# Fitting a nanobody to a receiver domain, side chain by side chain

A leucine sits on a surface helix, an oily side chain among polar and acidic neighbors. It belongs to our target, the CheY-like receiver domain of a Cytophagales response regulator that also contains AAA-type ATPase and DNA-binding domains.

Target sequence: MNSFHSIILVDDDPINNLINRRLITRLNISPIVEEFLEAEKAIEKLRRLDKSLNTLIFLDINMPVMNGWDFLNHYILEFSERNDKIVVLSSSIDFQDRQRASEYKCVFGFIEKPLTPEKIKSIL

Starting nanobody: QLQLVESGGGLVQAGGSMRLSCAASGTYDVKIMGWHRQAPGKQRELVAKISDVIIYYDDSVKGRFTISRDNTKNTVYLQMNSLKVEDTAVYYCAALAFDGGWKLYWGQGTQVTVSS

The two are predicted to dock like this:
Amino acid sequence: MNSFHSIILVDDDPINNLINRRLITRLNISPIVEEFLEAEKAIEKLRRLDKSLNTLIFLDINMPVMNGWDFLNHYILEFSERNDKIVVLSSSIDFQDRQRASEYKCVFGFIEKPLTPEKIKSIL
Amino acid sequence: QLQLVESGGGLVQAGGSMRLSCAASGTYDVKIMGWHRQAPGKQRELVAKISDVIIYYDDSVKGRFTISRDNTKNTVYLQMNSLKVEDTAVYYCAALAFDGGWKLYWGQGTQVTVSS
Repeated sequence: MNSFHSIILVDDDPINNLINRRLITRLNISPIVEEFLEAEKAIEKLRRLDKSLNTLIFLDINMPVMNGWDFLNHYILEFSERNDKIVVLSSSIDFQDRQRASEYKCVFGFIEKPLTPEKIKSIL
Repeated sequence: QLQLVESGGGLVQAGGSMRLSCAASGTYDVKIMGWHRQAPGKQRELVAKISDVIIYYDDSVKGRFTISRDNTKNTVYLQMNSLKVEDTAVYYCAALAFDGGWKLYWGQGTQVTVSS
């Protein structure tokens, strides 16, 4: 049984978003899945979303202009009253990225790409 | 612990201007600073924020307010022009800083009252 109003996918590669949407839809975690190619667009969405409606956010780190770390910094400043779960996605097993992600209390999980059913279930 | 010291604020006539400032104490690594406000009976809302990446303004203040930052002093400023009665609120400085983790800090708040 899922507990999220929606799933948000933030990745500058539209193919990654498409693949991950199909994967997440099969897991039946939420009836709503939204994709964003830019971190700032995901922030704009959260700004419009009722703060009582929680989301699960899969956040790619490596994005141009506003990267995933920038997203996390801005999320904390603007959305401190929201209760979203943020899962950081990295294309590297670099422990530096995992350590850095752990410095953010809003980060619920860290997954090395590619996203798989097993990896998602392991954090839920 | 990081402390935010706000200054400015007070009473001003509609159409007037006012400048708020907020200094972060200590040697903390401060990534983002910004201003929120809380009008009577309303929720606290973001007014403006500034980071190395972007500057953001709420639509209600865009074109009238300007946020700026002096990184050498960890100080943020909010220049408020063409003030309206609707801008009346307690204004809070906020800062994201590292202290064993990324933490959000708040100032004590400063009252801005715009009279007609």

All structures and binding outcomes here are computed, and none is measured in an experiment. Numbering runs sequentially along each chain, without an antibody scheme. Each mutant is made from and compared with the best design so far, called the template. Replacements are always in the nanobody.

## 1. What does G101A do?

G101, in CDR3, only grazes target E103. Alanine adds a methyl group.

Prediction: The mutant ranks better and becomes the template. A101 rests against target K105, and this added packing may explain the gain. Elsewhere, nanobody I54 picks up target M66, while nanobody K103 comes near the like-charged target K105.

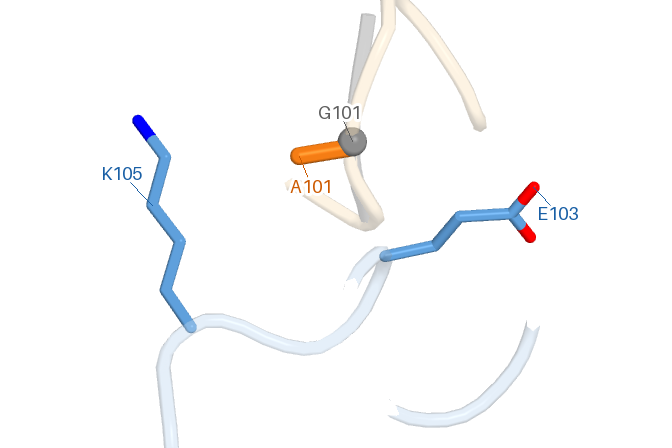
G101A beside target E103 and K105, with the old residue in gray, the new in orange and the target's residues in blue. The close-ups each come from a single predicted structure, whose polar contacts are dashed; the text goes by what most predictions agree on, which may be fewer bonds.

## 2. How does G34P fare?

G34, in CDR1, makes marginal contact with target L77.

Prediction: It ranks far worse, and the nanobody cannot be placed reliably. Proline adds bulk and restricts the backbone, and either could be the cause.

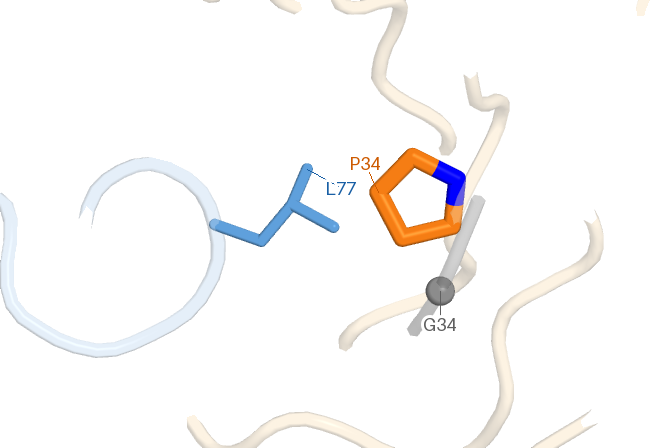
G34P next to target L77.

## 3. What about G100K?

G100, in CDR3, just brushes target E103. Lysine brings a positive charge.

Prediction: The ranking is about the same, so the template stays. K100 finds no lasting partner, which suggests its charge faces solvent. Nanobody H36 gains packing against target L77.

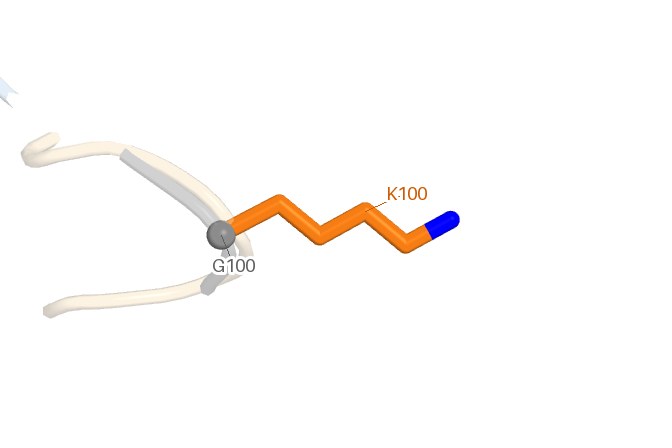
G100K, with no target residue close enough to be drawn.

## 4. What happens with I54F?

I54, in CDR2, lies against target M66 and H74. Phenylalanine is also hydrophobic, but larger and flatter.

Prediction: The calculation strongly disfavors it and yields no trustworthy binding arrangement. The ring may not fit the space that isoleucine occupies.

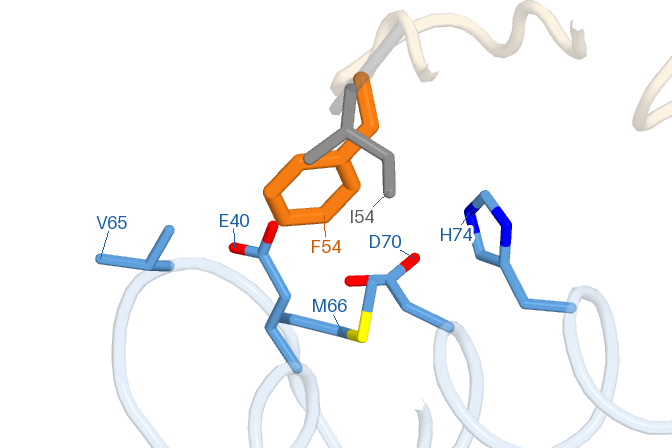
I54F among target E40, V65, M66, D70 and H74.

## 5. What do M33V and A101I do together?

M33, in CDR1, hardly reaches target L77, while A101 rests on target K105.

Prediction: The pair ranks better, and both replacements enter the template. V33 stays peripheral, while I101 contacts target E103 as well as K105, plausibly along their hydrocarbon stems. The like-charge approach of nanobody K103 to target K105 also disappears. Neither replacement is tested alone, so the credit cannot be divided.

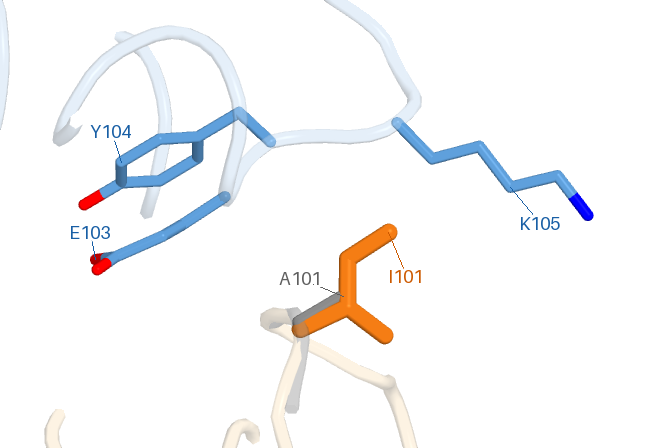
A101I with target E103, Y104 and K105.

## 6. How does L96R compare?

L96, in CDR3, sits against N73 and I76 of the target helix.

Prediction: This mutant ranks far worse, with no dependable placement. A long, charged side chain is probably hard to accommodate against a partly hydrophobic patch.

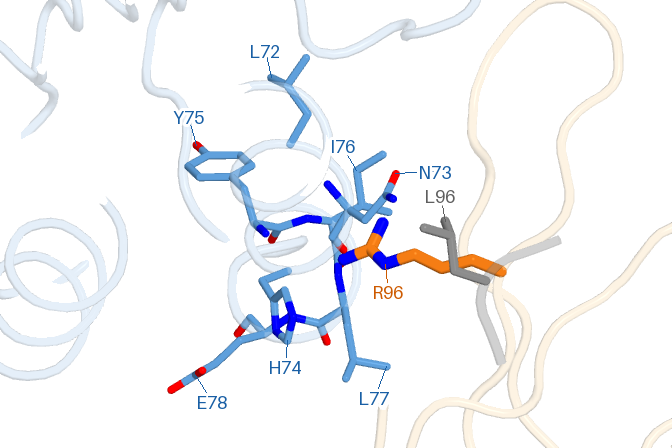
L96R laid onto the template's pose, beside target residues L72 through E78.

## 7. What does G34I change?

Isoleucine puts a branched hydrophobic side chain where G34 skims target L77.

Prediction: It is heavily disfavored by the calculation, and the complex is too uncertain to read contacts from. Isoleucine is chemically a natural partner for leucine, so lack of room is a likely explanation.

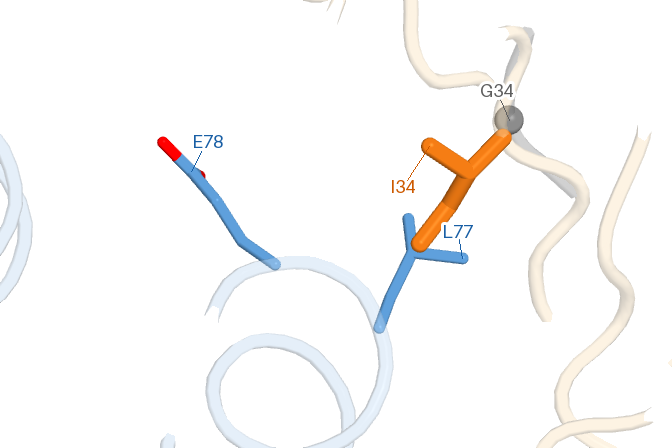
G34I laid onto the template's pose, near target L77 and E78.

## 8. What about Y56H with L96H?

Y56, in CDR2, leans on target R47, and L96 on target N73 and I76.

Prediction: The double mutant ranks far worse and has no reliable pose. A polar ring at 96 may suit I76 poorly, as arginine seems to, but losing the tyrosine could also be responsible.

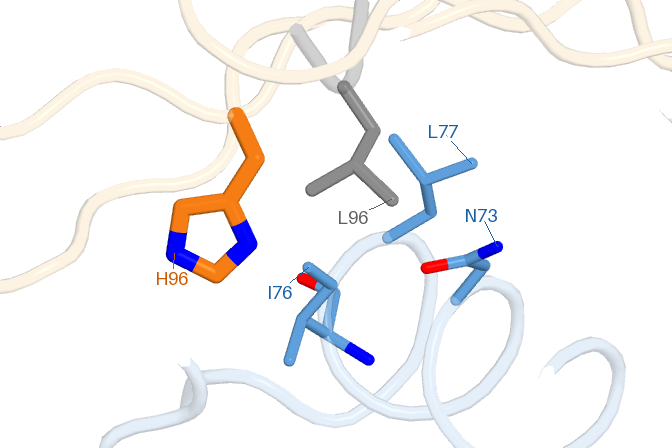
L96H with target N73, I76 and L77.

## 9. Where does A94L rank?

A94, at the base of CDR3, lightly touches target L77.

Prediction: Far worse than the template. L94 still only grazes L77. Meanwhile, nanobody H36 loses its hydrogen bond to the target L77 backbone, nanobody S51 loses its bond to target H74, and nanobody I54 leaves target M66. The extra bulk appears to push the interface out of alignment.

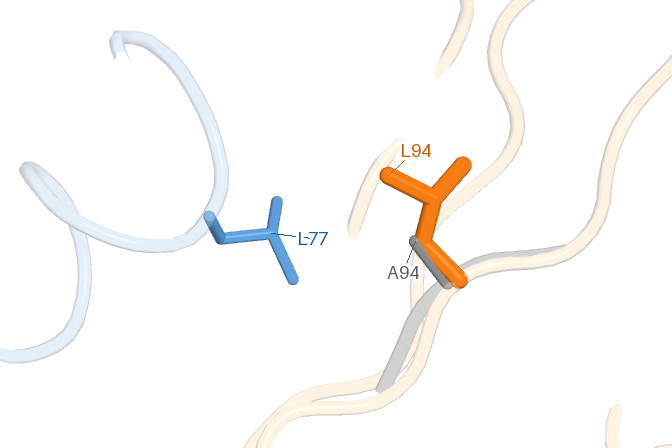
A94L beside target L77.

## 10. How do I54L and F98G fare together?

I54 contacts target M66 and H74, while F98, in CDR3, lies on target E103.

Prediction: They rank worse. L54 keeps H74 but loses M66, and G98 has no persistent contact, although nanobody W102 gains a hydrogen bond to E103. Lost packing at either position could account for the drop.

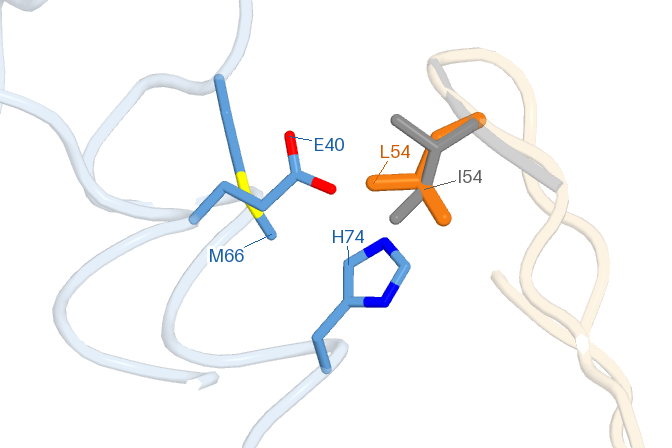
I54L with target E40, M66 and H74.

## 11. What happens with G34Q?

Glutamine offers a flexible, polar side chain where G34 just reaches target L77.

Prediction: The calculation strongly disfavors it, leaving the binding geometry uncertain. Proline, isoleucine and glutamine differ in chemistry but share an outcome, suggesting that the position needs glycine's small size or backbone freedom.

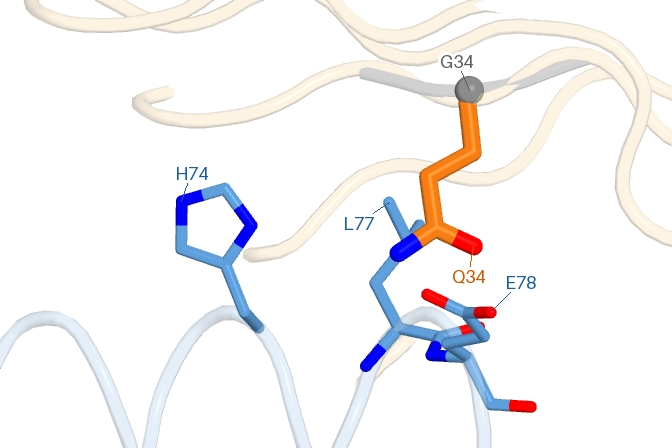
G34Q laid onto the template's pose, near target H74, L77 and E78.

## 12. What does I32V do?

I32, in CDR1, nestles against target N73, H74 and L77. Valine is one carbon smaller.

Prediction: The mutant is favored by the calculation and becomes the template. V32 keeps the same partners, while nanobody Q43 loses its hydrogen bond to target K51. The shorter branch may fit more easily, but the contacts alone do not explain the gain.

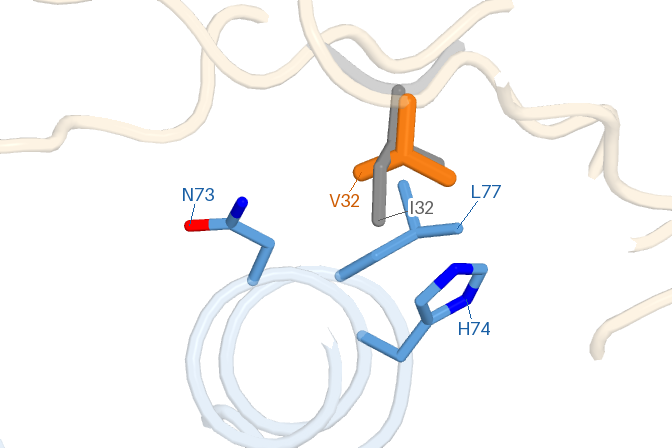
I32V against target N73, H74 and L77.

## 13. How does S51T compare?

S51, in CDR2, hydrogen-bonds to target H74. Threonine keeps the hydroxyl and adds a methyl.

Prediction: It ranks far worse. T51 loses the bond and scarcely meets H74. Nanobody V32 also parts from H74, and nanobody V53 from target D70. The methyl probably crowds a tight spot and misdirects the hydroxyl.

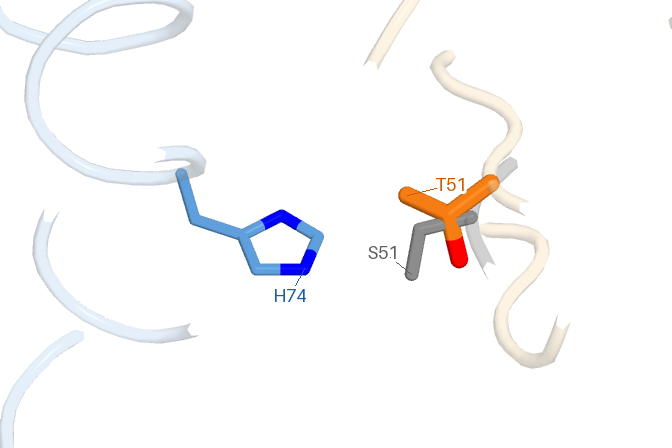
S51T next to target H74.

## 14. What about F98L?

F98 rests its ring on target E103. Leucine is nonpolar without being aromatic.

Prediction: The ranking is essentially unchanged, and the template keeps F98. L98 still contacts E103, suggesting that the ring itself is dispensable. The bond from nanobody Q43 to target K51 returns.

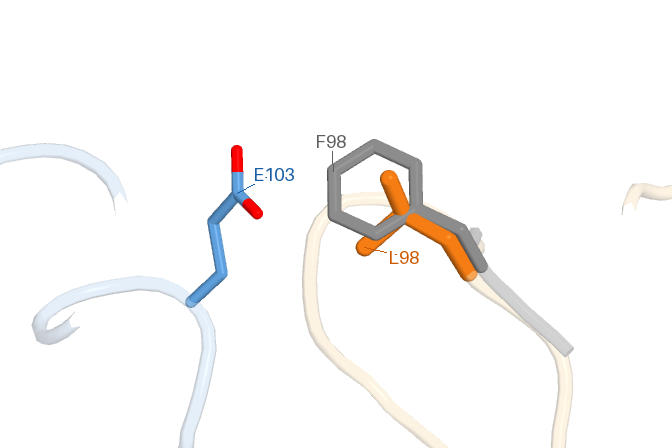
F98L beside target E103.

## 15. Where does L96V rank?

Valine shortens the side chain with which L96 meets target N73 and I76.

Prediction: It ranks better and is carried forward. V96 keeps both partners and adds target L77, while nanobody L104 loses contact with I76. Branching closer to the backbone may give a snugger nonpolar fit to the helix.

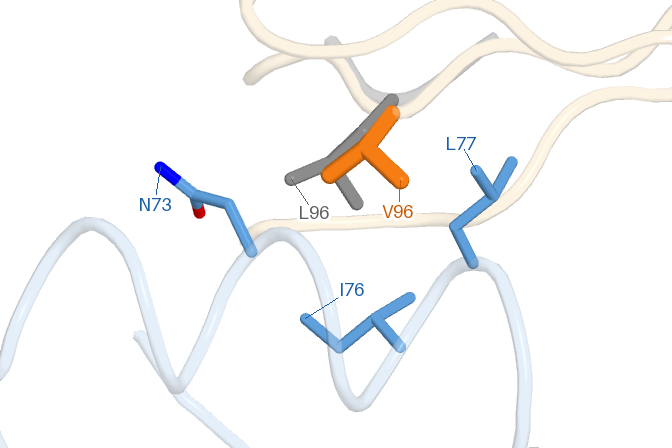
L96V against target N73, I76 and L77.

## 16. What do Y28F and I101T do together?

Y28, in CDR1, has no consistent target contact. I101 lies against target E103 and K105.

Prediction: The pair ranks about level with the template and is not kept. F28 stays off the interface, and T101 retains both partners. Shape may matter more than hydrophobicity at 101, though the two replacements could offset each other.

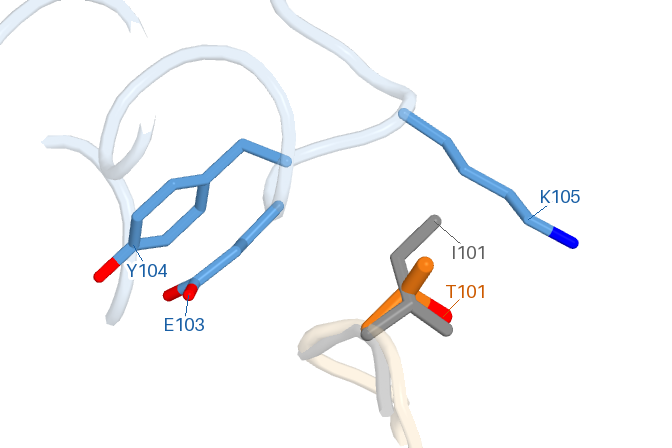
I101T with target E103, Y104 and K105.

## What does this target want from a binder?

The best design overall is mutant 15, which carries I32V, M33V, L96V and G101I relative to the start. It ranks far better than the starting nanobody, and its interface is predicted with confidence.

Final nanobody: QLQLVESGGGLVQAGGSMRLSCAASGTYDVKVVGWHRQAPGKQRELVAKISDVIIYYDDSVKGRFTISRDNTKNTVYLQMNSLKVEDTAVYYCAAVAFDGIWKLYWGQGTQVTVSS

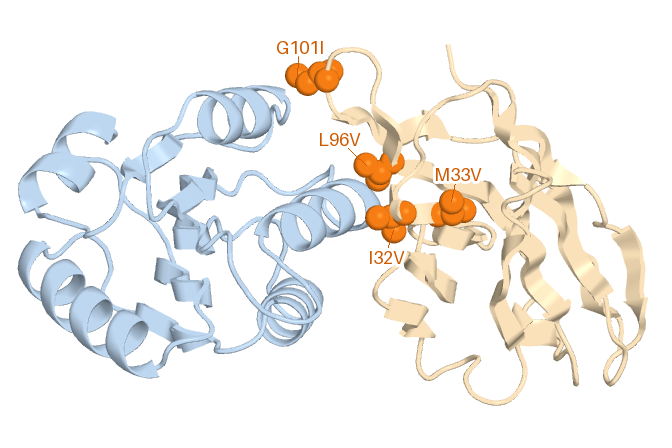
The final complex, with the target in pale blue, the nanobody in pale orange and side chains that differ from the start as orange spheres.

The predictions favor compact nonpolar side chains against the target helix bearing N73, H74, I76 and L77, with valine the best tried at nanobody positions 32 and 96. Polar contacts flank this packing. Nanobody S51 and K49 hydrogen-bond to target H74, and K49, which is never varied, forms a salt bridge with target E78. Isoleucine is the preferred residue tried at nanobody 54, where it ends up against target E40 and M66.

CDR3 covers a second patch, target E103 to K105. Here the calculation accepts phenylalanine or leucine at nanobody 98 and favors having a side chain at 101. Nanobody W102, also never varied, pairs its backbone with target E103 and hydrogen-bonds to target Y104.

What the predictions disfavor most is added bulk near the helix: any tested substitute for nanobody G34, threonine at 51, phenylalanine at 54, leucine at 94 or charged arginine at 96. On that face, small side chains that fit closely give the best predicted binding.